# Side-chain changes in a minibinder against an MmcQ/YjbR family protein

The surface covered by the binder combined a stretch of β-strands, bearing lysine and arginine side chains, with neighbouring loops that presented tryptophan, histidine and tyrosine. It belonged to an MmcQ/YjbR family DNA-binding protein from Actinomycetes. The binder, a three-helix protein of 65 residues, met this surface mainly through its first helix.

Target sequence: MTLTWQDVVTMATELPEVAESTWWRSPGLKVAGKGFARLRVEAEGGLALRCDLAEKHALLASGDPAFYTTPHYDGSPYILVDLDRVDEGRLRELLDAAWWLAAPAAARRRRERAADTA

Starting binder: SIDVENIKDANLLDEALDALIEMAESGKLTREEFREYKRRIGHLKNAAARRDFLRYLAELYEARQ

In silico complex, binder last:
């Protein structure tokens, strides 16, 4: 099934301290003011997720057609995701990792403490 | 739209990079402009300089609609 931007927002807002935002008129998601996901507004669509460079390279080498990059994203800490092809469970894992990378240490500690007392 | 004045200092570089990528993907920058502005981001030394550059990018974005 094709996933939509609304599906991405629904998954991401299960994570703490996530806010929807507009990035230069693109839909986006932030944690503590730091962007970690954005919908590409160009005709090709797709989702940009914050991703460390080693994981980005592993995803691109994996052969999974859901993951790609463009010259504008070359060297950036973002992996591009085709929402028509990505598995929902895989997307949830990638959103969690993107949140973790963008979140300040205090936000990560708050999340960890909440999980310990729940 | 984005409010440059309310962006936290710690987020200014990330916002500038995101703006450049958005403008390039929207056809609002040439390849040469994208490379030059991306290089310039690496030389912005303080929050005031970074915010000034973001204001410039915001004006450029609107002018090239």
């Amino acid at each position: 099934m094709t996933l939509t931007w609304q599906d991405v927002v629904t998954m991401a807002t299960e994570l703490p301290e996530v806010a929807e935002s507009t990035w230069w008129r693109s839909p986006g998601l932030k944690v503590a003011g730091k962007g970690f996901a954005r919908l590409r507004v160009e005709a090709e669509g797709g989702l940009a997720l914050r991703c460390d460079l080693a994981e980005k390279h592993a995803l691109l080498a994996s052969g999974d057609p859901a993951f790609y990059t463009t010259p504008h994203y070359d060297g950036s800490p973002y992996i591009l995701v085709d929402l028509d092809r990505v598995d929902e469970g895989r997307l949830r894992e990638l959103l969690d990792a993107a949140w973790w990378l963008a979140a300040p240490a205090a936000a990560r500690r708050r999340r960890e403490r909440a999980a310990d007392t729940a | 739209s984005i409010d440059v004045e309310n962006i936290k200092d710690a987020n200014l570089l990330d916002e500038a990079l995101d703006a450049l990528i958005e403008m390039a993907e929207s056809g609002k920058l040439t390849r040469e402009e994208f490379r030059e502005y991306k290089r310039r981001i690496g030389h912005l030394k303080n929050a005031a300089a970074r915010r000034d550059f973001l204001r410039y990018l915001a004006e450029l974005y609107e002018a090239r609609q």

All structures and binding effects described here were computed, and none was measured experimentally. Each round altered the working design, meaning the best one up to that point, and was judged against it.

## Round 1: D14E

D14E, in the first helix, was predicted to be neutral. The longer glutamate preserved the salt bridges to target K34 and R50, although binder D18 lost its hydrogen bond to target Y78. Either acid seemed able to reach these flexible basic side chains, and D14 was retained.

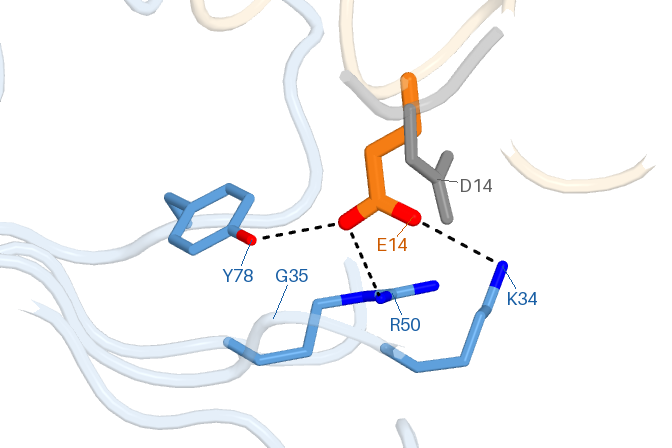
D14E is shown with the old side chain in gray, the new one in orange, and target K34, G35, R50 and Y78 in blue. The close-ups each come from a single predicted structure, whose polar contacts are dashed; the description keeps to bonds found in a majority of the models.

## Round 2: E25G

E25G produced a far poorer predicted binder and was discarded. This first-helix glutamate had formed a salt bridge with target R40 and rested against target H72 and Y73. With glycine, the complex could not be modelled reliably, plausibly because those interactions had helped to position the helix.

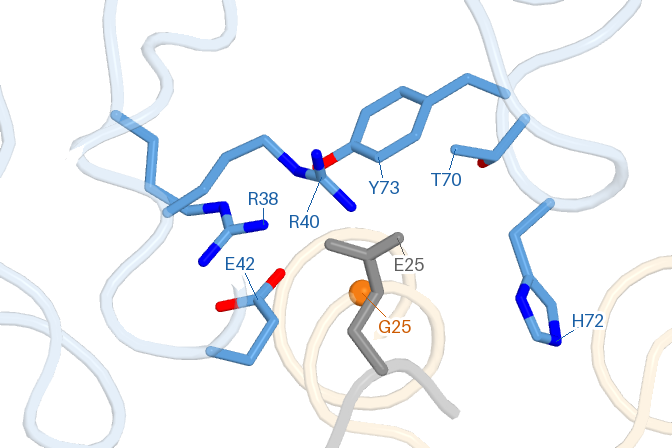
E25G is shown with target R38, R40, H72 and Y73.

## Round 3: Y61I

In the third helix, Y61I was expected to leave affinity about the same. Tyrosine had touched target W24 and R25 and hydrogen-bonded to the W24 backbone, whereas isoleucine kept only the W24 packing. Binder D18 lost its bond to target Y78, and binder E25 its contact with target H72. A new hydrogen bond from binder E15 to target W24 may have compensated. Y61 stayed.

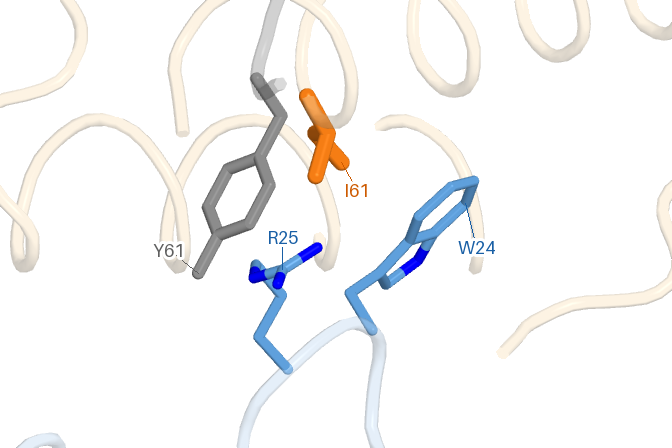
Y61I is shown beside target W24 and R25.

## Round 4: E62D

The prediction for E62D was neutral, and the change was not adopted. The third-helix glutamate had no persistent partner on the target, while aspartate formed a salt bridge with target R25. Exposed ion pairs compete with water, which may explain the lack of benefit.

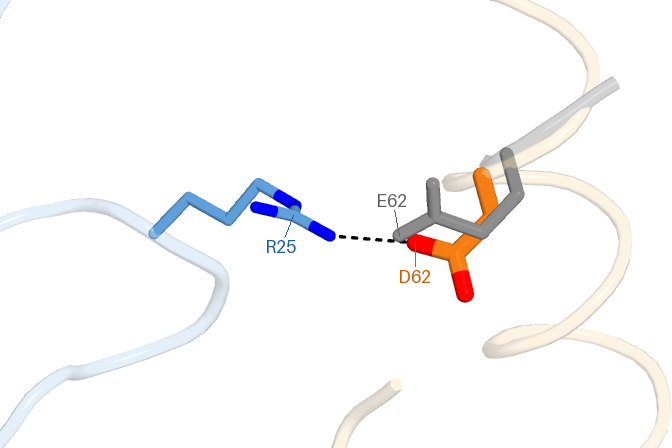
E62D is shown beside target R25.

## Round 5: I2L

I2L, in the binder's N-terminal loop, gave neither a better nor a poorer predicted binder. Both isomers lay against target W24, suggesting that this hydrophobic contact did not depend on where the side chain branched. The working design kept I2.

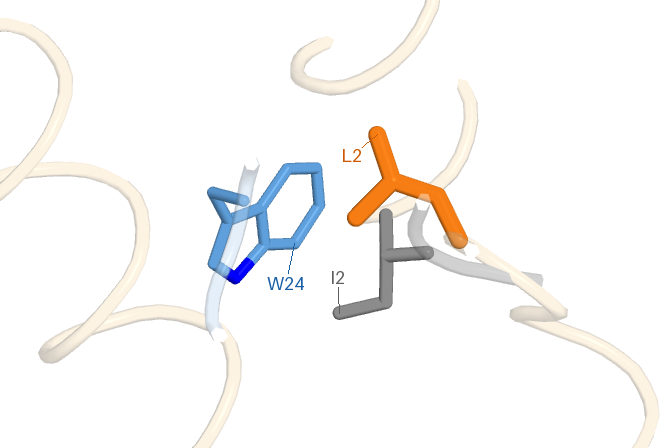
I2L is shown next to target W24.

## Round 6: I21E/L54V

Together, I21E/L54V were predicted to be deleterious, and neither was kept. Binder I21, in the first helix, had packed against target Y73, and binder L54, in the third, against target W24. The variant had no dependable binding arrangement. Charging one hydrophobic contact or shortening the other could have been responsible, but this round could not separate them.

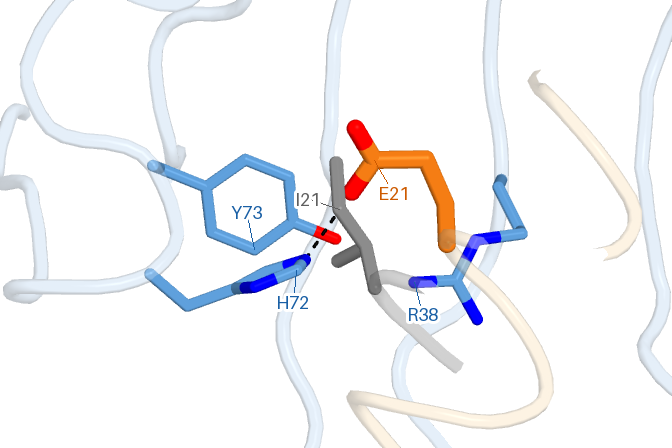
I21E is shown with target R38, H72 and Y73.

## Round 7: A19F

A19F made little difference to predicted affinity. Phenylalanine contacted target W24 from the first helix, as alanine had, but binder E22 lost its packing against that tryptophan and binder Y61 its hydrogen bond to the same residue's backbone. The ring may simply have traded one set of interactions for another. A19 remained.

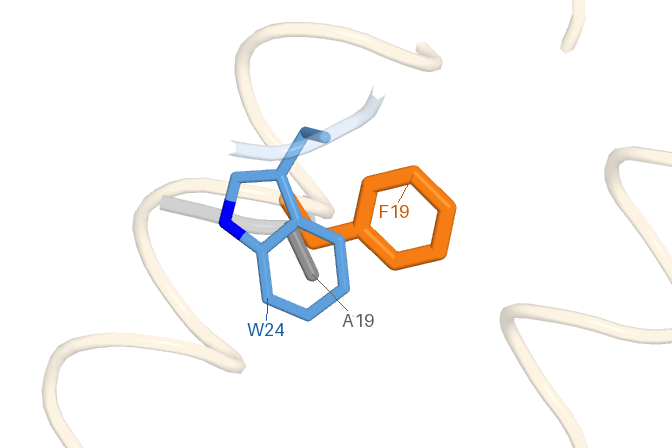
A19F is shown beside target W24.

## Round 8: R31E

The charge reversal R31E was predicted to be beneficial and entered the working design. Arginine had made no lasting target contact from its place in the second helix. Glutamate both packed against target H72 and hydrogen-bonded to it, while binder E25 gave up its packing there. A carboxylate can accept a hydrogen bond from histidine, which probably made it the more suitable neighbour.

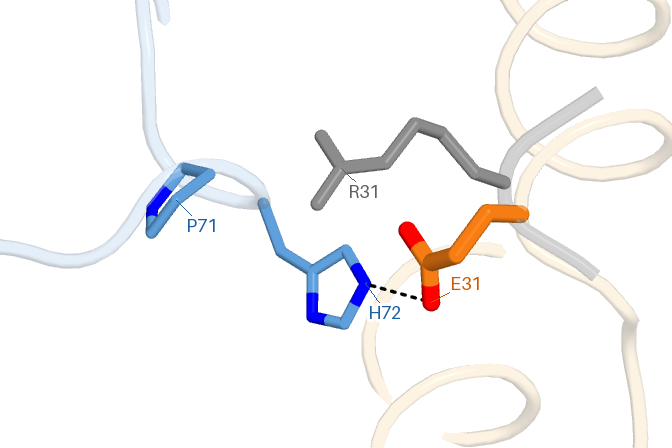
R31E is shown with target P71 and H72.

## Round 9: E25W

E25W was expected to reduce affinity sharply and was rejected. It removed the carboxylate that paired with target R40, and the binder could no longer be placed with confidence. Since both glycine and tryptophan fared badly, the missing charge offered a simpler explanation than size.

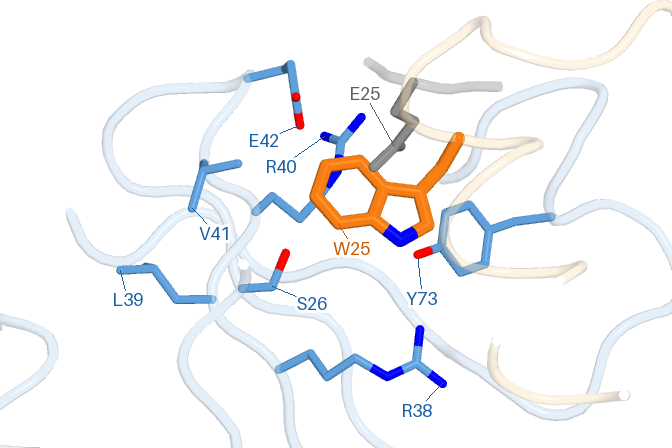
E25W is shown among target R38, R40, V41, E42 and Y73.

## Round 10: D14M

D14M emerged as neutral in the predictions, so D14 stayed. Methionine exchanged the salt bridges to target K34 and R50 for packing against target R50, P77 and Y78. Nonpolar contact apparently substituted for the ion pairs, implying that this position did not require an acid.

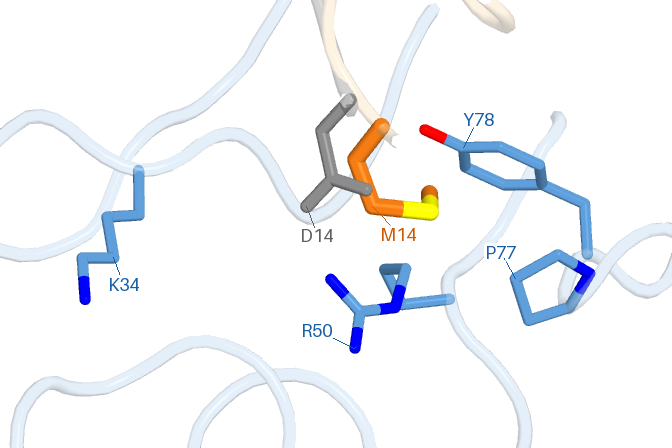
D14M is shown with target K34, R50, P77 and Y78.

## Round 11: A24D

A much poorer predicted binder resulted from A24D, which was dropped. Alanine's methyl group had sat against target H72, and with aspartate no convincing complex was obtained. A larger, charged group may have been difficult to accommodate where the first helix approached this loop.

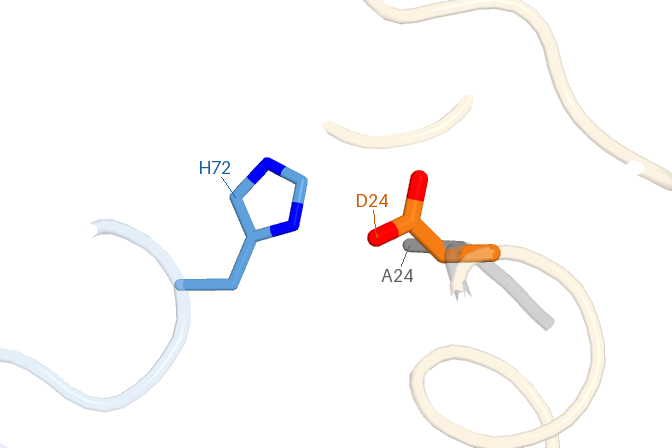
A24D is shown beside target H72.

## Round 12: E25Y

E25Y was predicted to be strongly deleterious and was set aside. Tyrosine lay against target R40, A43, E44 and Y73 and hydrogen-bonded to target T70, but could not form the salt bridge. Binder E22 paired with target R40 instead, while approaching the like-charged target E42. These contacts seemed a poor replacement for an acid at binder position 25.

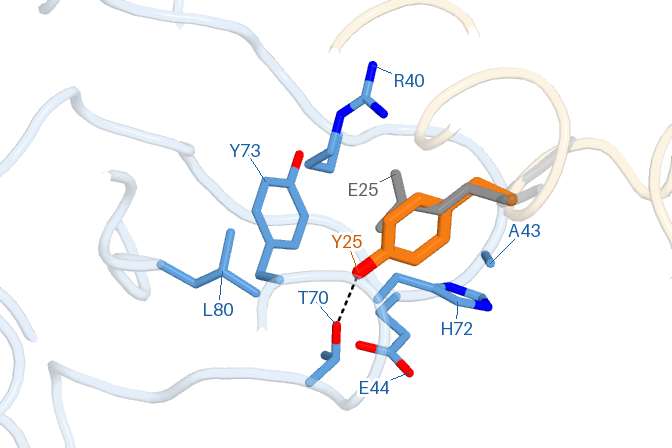
E25Y is shown among target R40, A43, E44, T70 and Y73.

## Round 13: E25P

With E25P, predicted affinity fell steeply, and E25 was again retained. Proline touched target E42 and H72, but the salt bridge to target R40 disappeared, as did the contact between binder S26 and target E42. Proline can also disturb a helix, although the loss common to all the replacements here was the carboxylate.

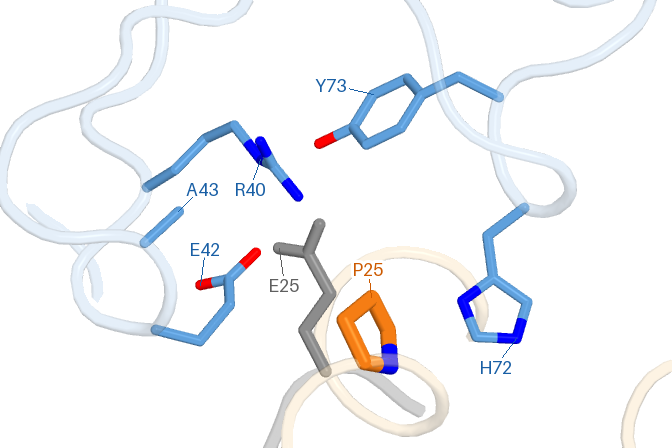
E25P is shown with target R40, E42, H72 and Y73.

## Round 14: I21E

On its own, I21E gave a poorer predicted binder and was not carried forward. Glutamate still packed against target Y73 and added a hydrogen bond to target S76. Binder E25 gained hydrogen bonds to target T70 and H72, and binder D18 gained contact with target W23. However, binder I2 left that tryptophan, and binder K38 lost its bond to the backbone of target D74.

The cost of partly burying a charge beside an aromatic ring may have outweighed the gains. I21E could therefore have accounted for the result of round 6, although the effect of L54V remained unknown.

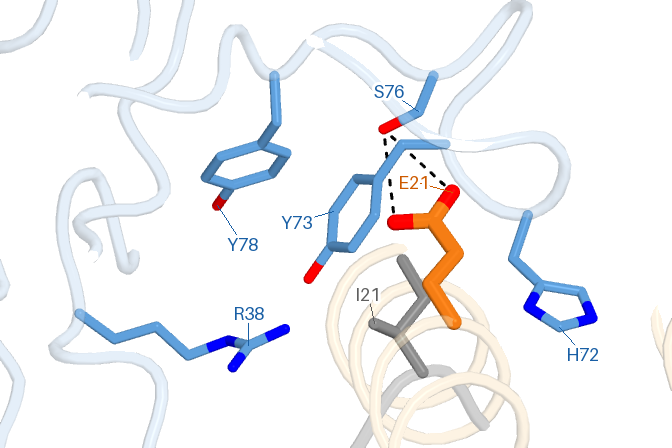
I21E is shown with target H72, Y73, S76 and Y78.

## Round 15: E22N

E22N, in the first helix, was predicted to have no appreciable effect. Asparagine maintained the packing against target W24 and the hydrogen bond to target S26, so neither appeared to need a charge. Elsewhere, binder K8 bonded to the backbone of target A32, binder I21 and E25 reached target H72 and E44 respectively, and binder S26 lost contact with target E42. The working design was unchanged.

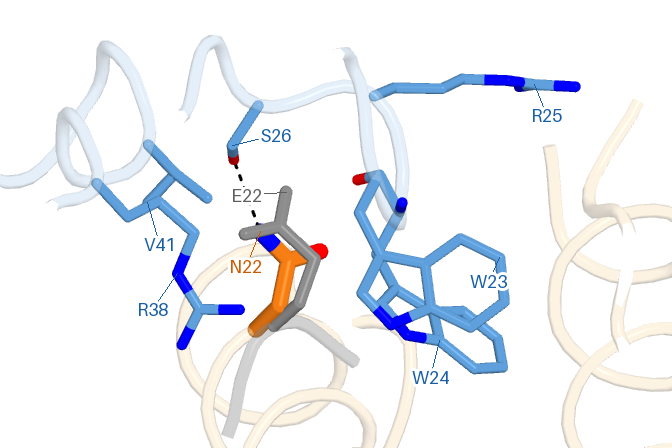
E22N is shown among target W24, S26, R38 and V41.

## Round 16: I2V/A24G

I2V/A24G was expected to enhance affinity, and both changes were adopted. Valine lay against target W24, whereas isoleucine in the working design had contacted target W23. Glycine only grazed target H72, against which alanine had packed. Binder D18 gained contact with target W23, and binder E25 a hydrogen bond to target T70. Meanwhile, binder E22 approached the like-charged target E42, and binder S26 and E31 lost their packing against target E42 and H72 respectively.

Smaller side chains may have let the binder settle more favourably, but the contacts gave no clear explanation, and neither change could be credited alone.

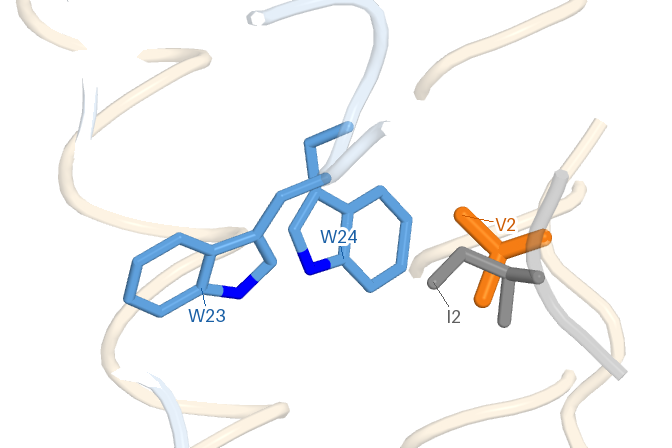
I2V is shown with target W23 and W24.

## Round 17: D18F

D18F yielded a better predicted binder, which became the working design. Aspartate had touched target W23 and hydrogen-bonded to it and to target Y78. Phenylalanine instead reached from the first helix to pack among target W23, R38, A48, Y73 and Y78. This largely aromatic pocket probably suited a nonpolar ring better than a charge.

Binder V2 gained contact with target R25, and binder A10 and D14 formed backbone hydrogen bonds with target K34 and W23 respectively. The improvement came despite lost salt bridges from binder D14 to target R50 and from binder E15 to target K30, and a lost hydrogen bond from binder E22 to target S26.

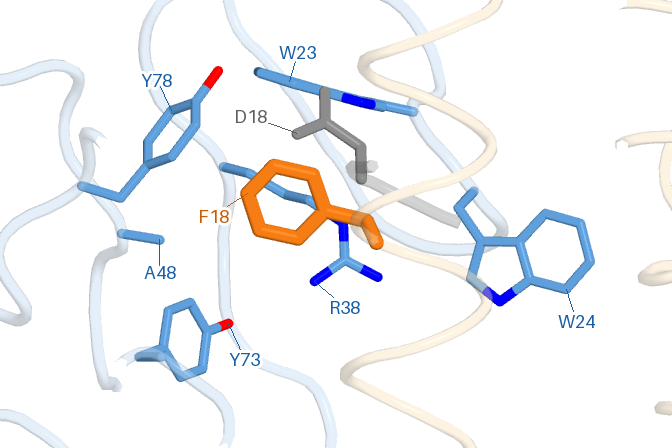
D18F is shown among target W23, R38, A48, Y73 and Y78.

## Round 18: G24H/S26N

The pair G24H/S26N was predicted to be highly deleterious and was rejected. Histidine packed against and hydrogen-bonded to target H72, which glycine had scarcely reached. Asparagine touched target E42, whereas the first-helix serine had lacked a stable partner. Further away, binder D14 shifted its packing and hydrogen bonding from target W23 to target Y78, binder N11 gained contact with target K34, and binder V2 lost contact with target R25.

Bulk at binder position 24 may have displaced the helix, in keeping with A24D, but a contribution from S26N could not be excluded.

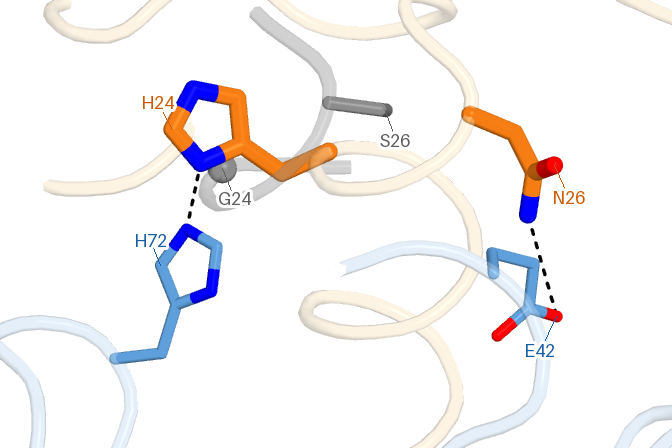
G24H/S26N is shown with target E42 and H72.

## The resulting design: I2V/D18F/A24G/R31E

The best design overall came from round 17. It carried I2V/D18F/A24G/R31E and was a far better predicted binder than the starting design, with a confidently modelled interface.

Final binder: SVDVENIKDANLLDEALFALIEMGESGKLTEEEFREYKRRIGHLKNAAARRDFLRYLAELYEARQ

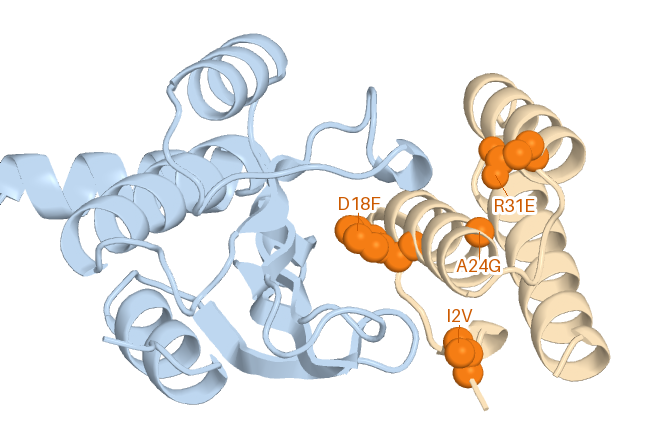
The final complex is shown with the target in pale blue, the binder in pale orange, and the side chains that differ from the start as orange spheres.

## What the predictions favoured against this target

The predictions favoured an interface carried by the binder's first helix. Position 18 benefited from an aromatic ring in the pocket lined by target W23, R38, A48, Y73 and Y78. Position 21 preferred hydrophobic isoleucine to glutamate beside target Y73. Position 25 strongly preferred glutamate, which in the final model paired with target R40 and hydrogen-bonded to target T70 and H72.

Near target H72, alanine or glycine suited binder position 24. Glutamate was preferred to arginine at binder position 31, although its contacts with that histidine did not persist in the final model. Target W24 was surrounded by binder V2, A19, E22, L54, A58 and Y61. Single changes at binder positions 2, 19, 22 and 61 preserved their own contact with it and were predicted to be neutral, and binder positions 14 and 62 were similarly tolerant.

The predictions argued against removing the acid at binder position 25, introducing one at 21 or 24 and, less certainly, adding bulk at 24. Extra contacts were not reliably helpful, and what appeared to matter was how well each side chain matched its surroundings on the target.